# Fitting a nanobody to a DUF386 protein

How can a binder grip a surface where exposed strands and aromatic rings lie among charged side chains? Covering nonpolar atoms is generally favorable, but each polar group stripped of water needs a new partner. Our site, on a DUF386 domain-containing protein from Negativicutes, poses this problem. All structures and binding outcomes here are computed predictions, not measurements.

Target: MIYGNIHQQETYEFLPAAIRRCLTFARTPEFAALATGSHPIEGKECFVNIASYTTKPEAECSWEAHKDYLDIHILSEGSEYIDIAFLENMKLGAYHKDSDYQEVTGKSQARVLLQPGDFLICFPEDGHKPGIAAETPAPLKKGIFKVRI

Starting nanobody: QVQLVESGGGLVQAGGSLKVSCAASGRGVSGLDFAWFRQAPGKEREFVSGIARNHMEFYADSVKGRFTISRDNTKNTVSLQMDSLKPEDTAVYYCAAKRFSPQFFADEDDADYWGQGTQVTVSS

A model of the two together, with the target as the first chain:
Amino acid sequence: MIYGNIHQQETYEFLPAAIRRCLTFARTPEFAALATGSHPIEGKECFVNIASYTTKPEAECSWEAHKDYLDIHILSEGSEYIDIAFLENMKLGAYHKDSDYQEVTGKSQARVLLQPGDFLICFPEDGHKPGIAAETPAPLKKGIFKVRI
Amino acid sequence: QVQLVESGGGLVQAGGSLKVSCAASGRGVSGLDFAWFRQAPGKEREFVSGIARNHMEFYADSVKGRFTISRDNTKNTVSLQMDSLKPEDTAVYYCAAKRFSPQFFADEDDADYWGQGTQVTVSS
């Protein structure tokens, strides 16, 4: 997993081109203006899910991981905590291949705060629990980029 | 196949509340993402709110903070609690479903199944 900010462009030049294109797009007004829903960037190889929702207490949030795609969570409005853990330290439940959704349970190893422009890259070995309220439940808007591995 | 049946529509005064429900039945209903769409007279159908099987919720900006979507997997029902209703919320509300994918369900063209709709009328 990689925690960073989209405005630190030089810092992340080492990343694969597919990821860098997502970060470059995230800096544009077009990204900030995307409506809730799914938007293709390169067909099914790369797309972004735009989510607008209210954060919740940690106990109401769910762990997840993915096998076919990596995630890039990039906040445009509001804030959230995302809990993270390596999957080897977690208990795996069912894998839902059609949605590329791995059910995960276990204890958090770390917590990151995402603010507007912050990102978290989650690879297949990275369990993550997004949507956690930083103080009280509050609205946010974010993109979740999916890049096929 | 999957069938979706909406209920709970009606007439309500501005500022009031109403709950619409969608009963899903048939083979494979546990593998579906659900969304509510609405169509006002003379307008195109528009996304209102969606909920994935993992309970991730998302909303159109026009209803965020006023509407709450929920899902009961044991009853195979999806509900939309609509608070602080405005005359602009007057529409036929449609339940829609799409088989799971990594893409969020908010585009009506992606729907695999549709309900018949339920009328919601908000008077001033």
């Amino acid at each position: 997993m990689i925690y960073g900010n989209i405005h630190q462009q030089e810092t992340y030049e080492f990343l694969p081109a597919a990821i860098r294109r997502c970060l470059t797009f995230a800096r544009t007004p077009e990204f900030a203006a995307l409506a809730t829903g799914s938007h293709p960037i390169e067909g099914k190889e790369c797309f972004v899910n735009i989510a607008s929702y209210t954060t919740k207490p940690e106990a109401e949030c769910s762990w997840e991981a993915h096998k076919d795609y990596l995630d890039i969570h990039i906040l445009s409005e509001g804030s959230e905590y995302i809990d993270i853990a390596f999957l080897e330290n977690m208990k795996l439940g069912a894998y839902h291949k059609d949605s590329d959704y791995q059910e995960v349970t276990g204890k958090s190893q770390a917590r990151v705060l995402l603010q507007p422009g912050d990102f978290l890259i989650c690879f297949p070995e990275d369990g993550h629990k997004p949507g956690i309220a930083a103080e009280t439940p509050a609205p946010l808007k974010k993109g979740i980029f999916k890049v096929r591995i | 196949q999957v069938q979706l049946v909406e209920s709970g529509g009606g007439l309500v005064q501005a500022g009031g509340s109403l709950k619409v429900s969608c009963a899903a039945s048939g083979r494979g209903v546990s593998g579906l993402d659900f969304a509510w769409f609405r169509q006002a007279p003379g307008k195109e159908r528009e996304f209102v709110s969606g909920i994935a099987r993992n309970h991730m919720e998302f909303y159109a900006d026009s209803v965020k903070g006023r509407f709450t979507i929920s899902r009961d997997n044991t009853k195979n029902t999806v509900s939309l609690q609509m608070d602080s209703l405005k005359p602009e919320d007057t529409a036929v509300y449609y339940c829609a479903a799409k088989r799971f994918s990594p893409q969020f369900f908010a585009d009506e063209d992606d729907a695999d199944y549709w309900g018949q709709g339920t009328q919601v009328t908000v008077s001033s």

Numbering is sequential along each chain, not an antibody scheme. Each mutant is made from and compared with the parent sequence, the best design so far.

## CDR2 along the target's strands

Q: Binder Phe58 rests on target Thr36. By your estimate, does leucine in place of Phe58 strengthen, weaken or preserve binding?

A: Strengthens, by this prediction, and we keep it. Leucine reaches both Thr36 and Ala51 of the target, so its branched shape may fit better.

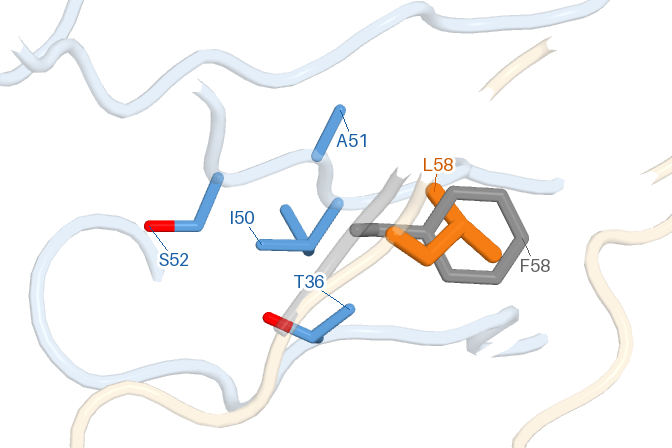
Leucine (orange) in place of Phe58 (gray), with target Thr36, Ile50, Ala51 and Ser52 (blue). Each close-up shows one of several predicted models, with close polar atoms joined by dashes; the text goes by what most predictions agree on, which may be fewer bonds.

Q: Binder Tyr59 has a backbone hydrogen bond with target Thr36. How does phenylalanine in place of Tyr59 compare with the parent sequence?

A: Its predicted affinity falls short, so tyrosine stays. Phenylalanine keeps that bond, pairs backbones with target Ser52 and meets target Tyr53. These contacts do not explain the loss.

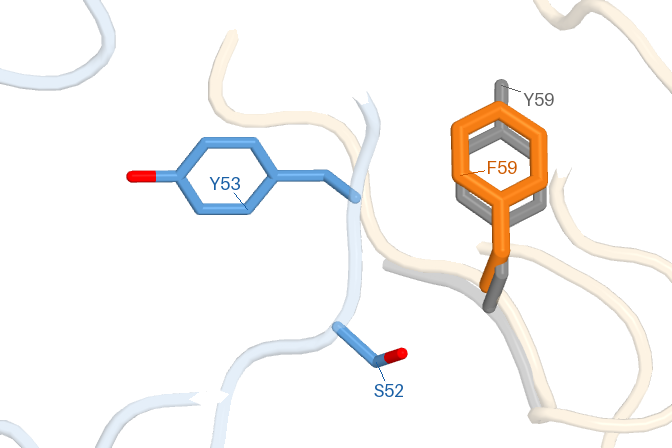
Phenylalanine in place of Tyr59, with target Ser52 and Tyr53.

## Around the target's helix

Q: Binder Phe100 lies against target Asp98. Is binding worse with alanine in place of Phe100?

A: No, it is predicted to be better, and alanine carries forward. It only grazes target Asp98 and Ser99. Removing the ring perhaps lets water back around the carboxylate.

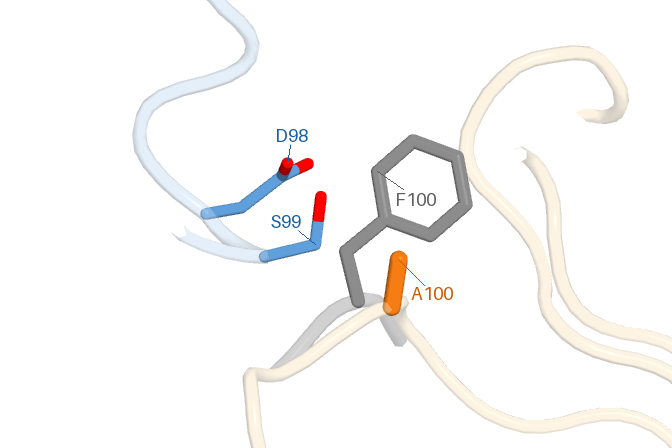
Alanine in place of Phe100, with target Asp98 and Ser99.

Q: Binder Gly31, in CDR1, brushes target Asp98. Good or bad for binding: proline in place of Gly31?

A: Neither, as modelled, so glycine stays. Proline's contact is equally faint, suggesting a peripheral position.

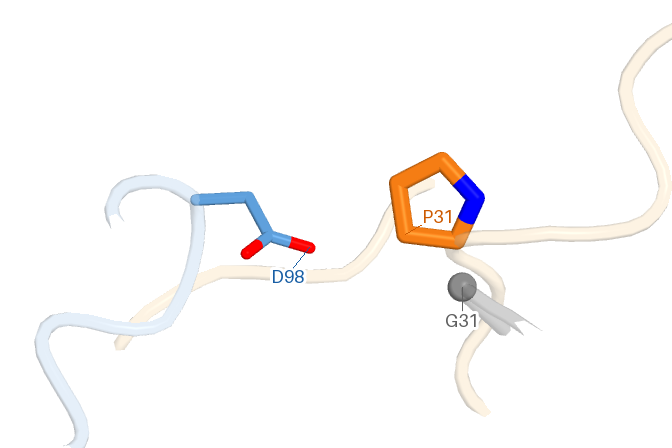
Proline in place of Gly31, with target Asp98.

## Across the strand surface

Q: Binder Glu57 forms a salt bridge with target Lys56, and binder Ala100 skims the helix. Binder Phe104 covers target Gly37, Asn49, Ile50, Ala51 and Ile144, with a backbone hydrogen bond to Asn49. Do aspartate in place of Glu57, histidine in place of Ala100 and lysine in place of Phe104 together strengthen, weaken or preserve binding?

A: They weaken it greatly, by this prediction, and are dropped. No reliable bound arrangement emerges. Burying a charge where the ring sat is a plausible cause, but no change is tested alone.

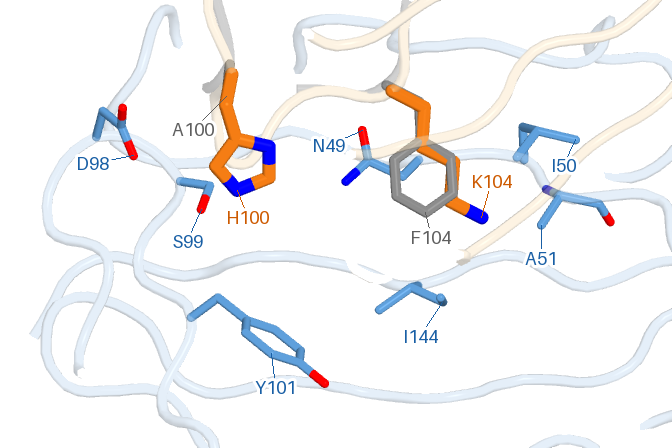
Lysine in place of Phe104 and histidine in place of Ala100, overlaid on the earlier pose near target Asn49, Ala51 and Asp98.

Q: Binder Gln103 leans on target Ser38 and Phe47. How does arginine in place of Gln103 compare?

A: It closely matches the parent sequence in predicted affinity and is set aside. Arginine keeps both contacts and hydrogen-bonds to Ser38, perhaps only repaying the cost of shedding water.

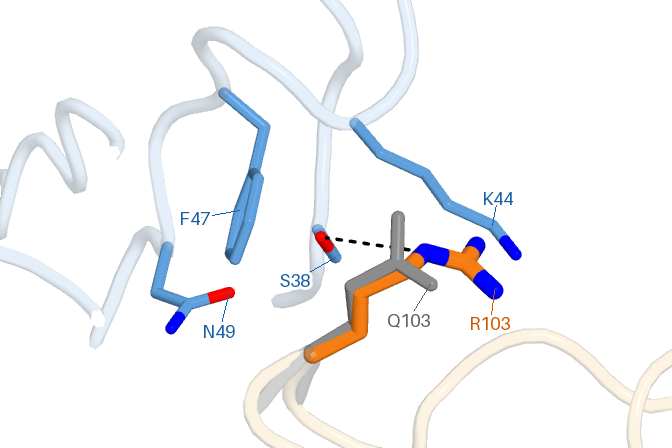
Arginine in place of Gln103, with target Ser38, Lys44, Phe47 and Asn49.

Q: Binder Arg53 touches and hydrogen-bonds to target His96 and pairs with target Asp98. Binder Asn54 meets target Tyr101, and binder Leu58 spans target Thr36 and Ala51. Is binding worse with methionine in place of Arg53, arginine in place of Asn54 and tyrosine in place of Leu58?

A: No, predicted binding improves, and this mutant becomes the parent sequence. Methionine keeps the His96 packing without the polar bonds, the new arginine skims target Tyr101 and Glu103, and tyrosine retains leucine's partners. Binder Pro102 gains contact with target Phe47, while binder Lys64 loses its hydrogen bond to target Ser52. Better packing may outweigh the lost bonds, though credit belongs to the set.

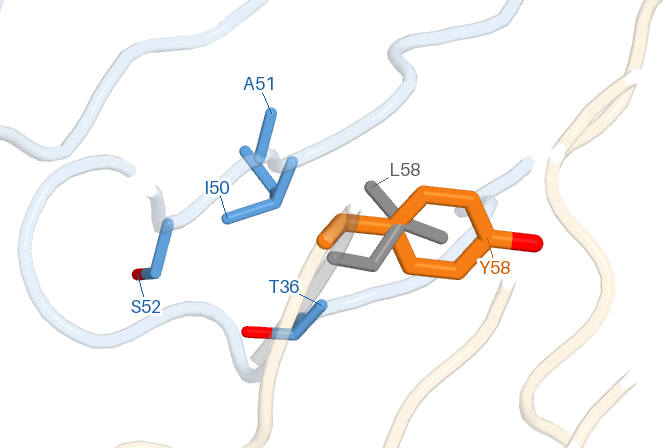
Tyrosine in place of Leu58, with target Thr36, Ile50, Ala51 and Ser52.

## The polar edges

Q: Binder Ser101 hardly reaches target Asp98 and Ser99. Good or bad: leucine in place of Ser101?

A: Neither, in the prediction, and serine remains. Leucine makes no firmer contact, so its bulk probably goes unused.

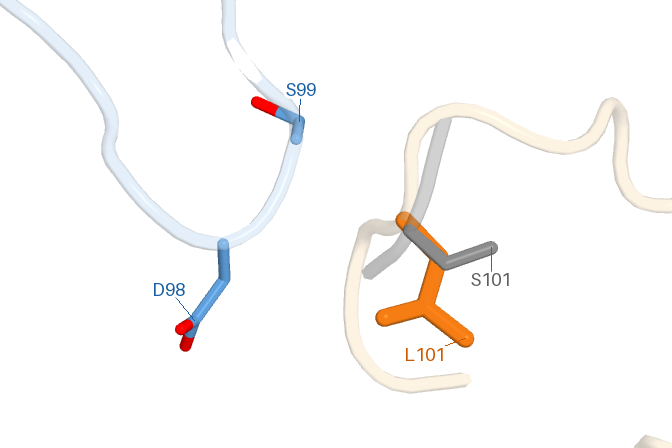
Leucine in place of Ser101, with target Asp98 and Ser99.

Q: Binder Gln103 still rests on target Ser38 and Phe47. Does glutamate in place of Gln103 strengthen, weaken or preserve binding?

A: Preserves it, by this prediction, and glutamine stays. Glutamate keeps those contacts and adds a salt bridge to target Lys44. Binder Lys64 gains hydrogen bonds to the target's Ser52 and Leu140 backbone, but binder Tyr58 loses target Ala51. Gains and costs may cancel.

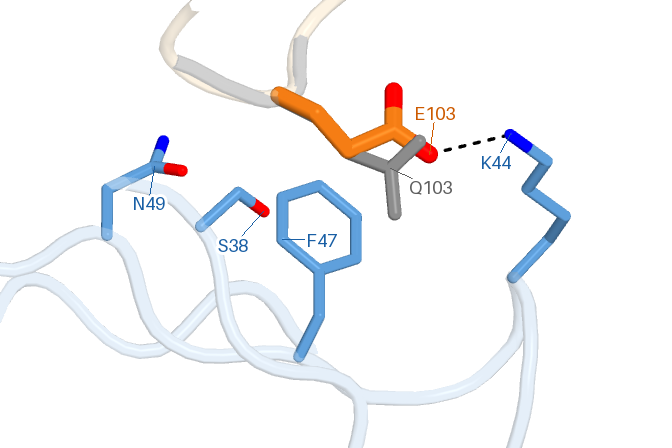
Glutamate in place of Gln103, with target Ser38, Lys44, Phe47 and Asn49.

Q: Binder Arg54 grazes target Tyr101 and Glu103. How does glutamine in place of Arg54 compare?

A: Predicted affinity is about level, so arginine stays. Glutamine settles against Tyr101, apparently adding little.

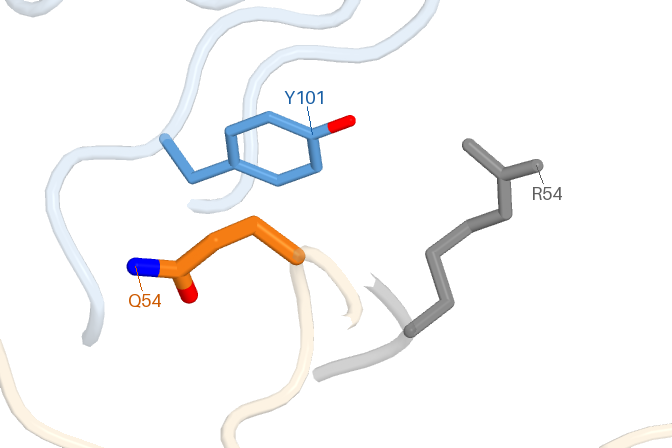
Glutamine in place of Arg54 near target Tyr101, with the old binder overlaid on the new pose.

Q: Binder His55 hydrogen-bonds to target Glu64 and lies against target Tyr101. Is binding worse with glycine in place of His55?

A: Yes, it is predicted to be worse, and histidine stays. Glycine holds no lasting contact. Binder Arg54 now pairs with Glu64 and binder Lys64 hydrogen-bonds to target Ser52, but these seemingly cannot replace the missing side chain.

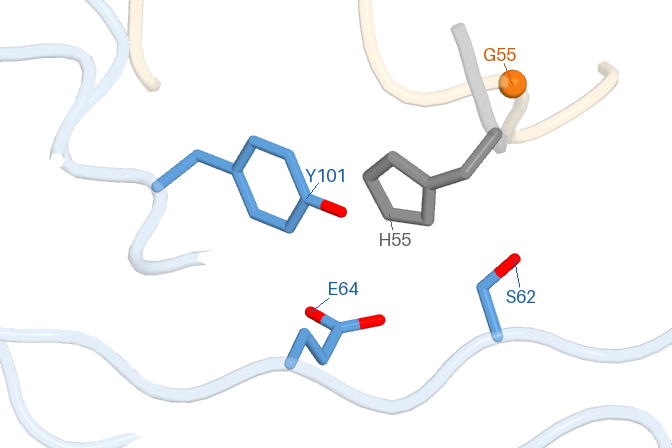
Glycine in place of His55, with target Ser62, Glu64 and Tyr101.

Q: Binder Ser101 still skims target Asp98 and Ser99. Good or bad: arginine in place of Ser101?

A: Neither, as computed, so we keep serine. Arginine touches just as lightly. Binder Arg99 gains a salt bridge to Asp98, possibly too exposed to matter.

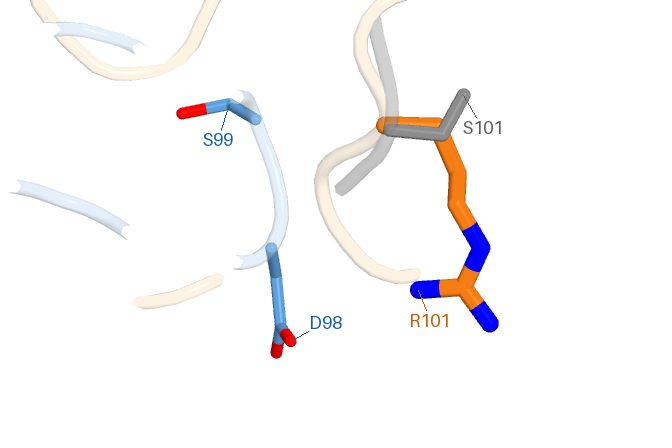
Arginine in place of Ser101, with target Asp98 and Ser99.

## CDR2 and CDR3 against the aromatic residues

Q: Binder Tyr58 covers target Thr36 and Ala51, and binder Ser101 brushes the helix. Binder Pro102 nestles against target Phe47, Tyr69 and Ser99, with a backbone hydrogen bond to target Asn49. Do isoleucine in place of Tyr58 and glycines in place of Ser101 and Pro102 strengthen, weaken or preserve binding?

A: They weaken it greatly, by this prediction, and are discarded. The binder cannot be placed with confidence. Adjacent glycines may leave CDR3 too flexible, though isoleucine could contribute.

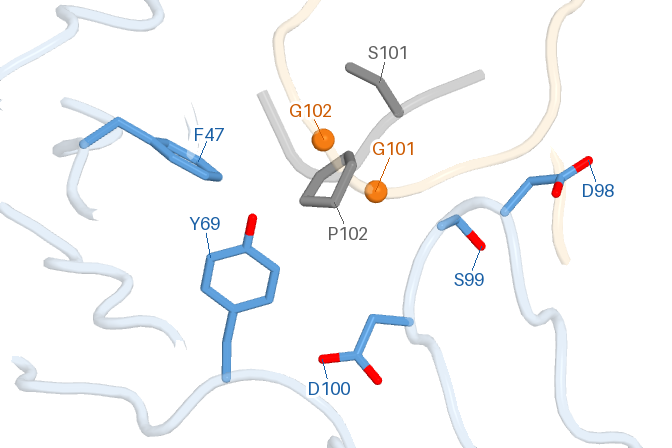
Glycines in place of Ser101 and Pro102, with target Phe47, Tyr69 and Ser99.

Q: Binder Arg54 skims target Tyr101 and Glu103, while binder His55 engages target Glu64 and Tyr101. Binder Tyr59 has backbone hydrogen bonds with target Thr36 and Ser52 and touches target Tyr53. How does a mutant with lysine in place of Arg54, isoleucine in place of His55 and histidine in place of Tyr59 compare?

A: It roughly matches the parent sequence in predicted affinity and is not adopted. Lysine grazes target His96 and Glu103, isoleucine meets target Ser62 and Tyr101, and histidine retains tyrosine's contacts. Binder Met53 gains target Tyr101, while binder Lys64 and Pro102 lose target Pro139 and Phe47, respectively. Isoleucine's packing may offset the lost Glu64 bond.

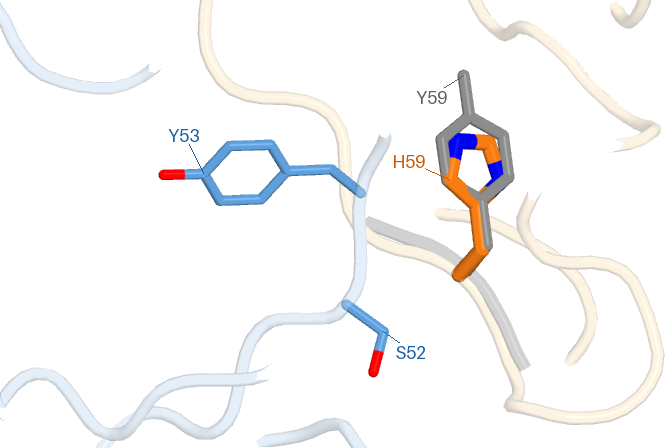
Histidine in place of Tyr59, with target Ser52 and Tyr53.

Q: Binder Tyr58, Ser101 and Pro102 still face the target's Thr36, helix and aromatic rings, respectively. Is binding worse with phenylalanine in place of Tyr58, glycine in place of Ser101 and leucine in place of Pro102?

A: Yes, predicted binding is worse, and the parent sequence stands. Contacts persist, and leucine even adds target Asp100, so they offer no explanation. Lost loop rigidity is one possibility.

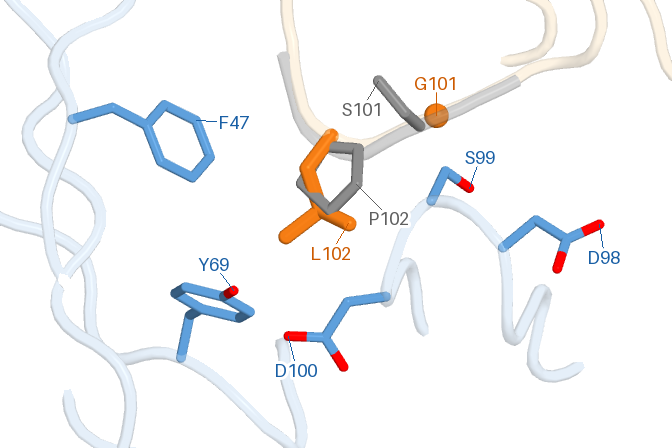
Leucine in place of Pro102 and glycine in place of Ser101, with target Phe47, Tyr69 and Asp100.

## The whole interface

The best design carries Met53, Arg54, Tyr58 and Ala100. It is predicted to bind far better than the start, with a confidently modelled interface.

Final nanobody: QVQLVESGGGLVQAGGSLKVSCAASGRGVSGLDFAWFRQAPGKEREFVSGIAMRHMEYYADSVKGRFTISRDNTKNTVSLQMDSLKPEDTAVYYCAAKRASPQFFADEDDADYWGQGTQVTVSS

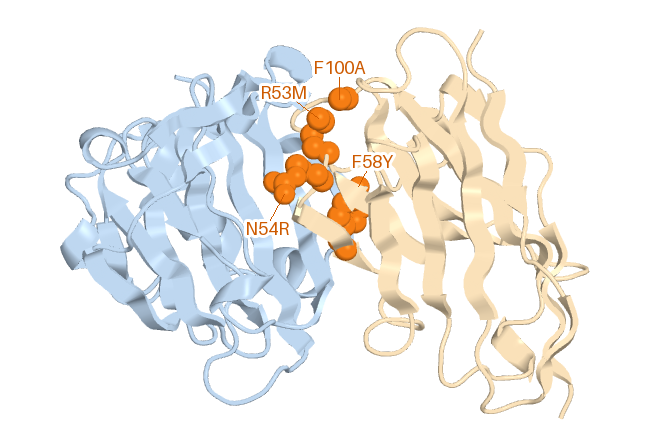
The final complex, with the target pale blue, the binder pale orange and changed side chains as orange spheres.

What does this target want? In CDR2, the predictions favor a side chain at 55 that reaches target Tyr101, one at 58 that spans target Thr36 and Ala51, and a ring bearing a polar group at 59, where the backbone pairs with target Ser52. Binder Met53 against target His96 and binder Glu57 paired with target Lys56 support this face.

In CDR3, they favor a small residue at 100, proline at 102 against the target's rings, and phenylalanine at 104 over its strands, although evidence for the last two comes from combined changes. Binder positions 31, 54, 101 and 103 tolerate the single changes tried, and extra polar bonds bring no clear predicted gain. The predictions argue against stripping away the side chain at 55, and against combinations that loosen CDR3 or put a charge at 104.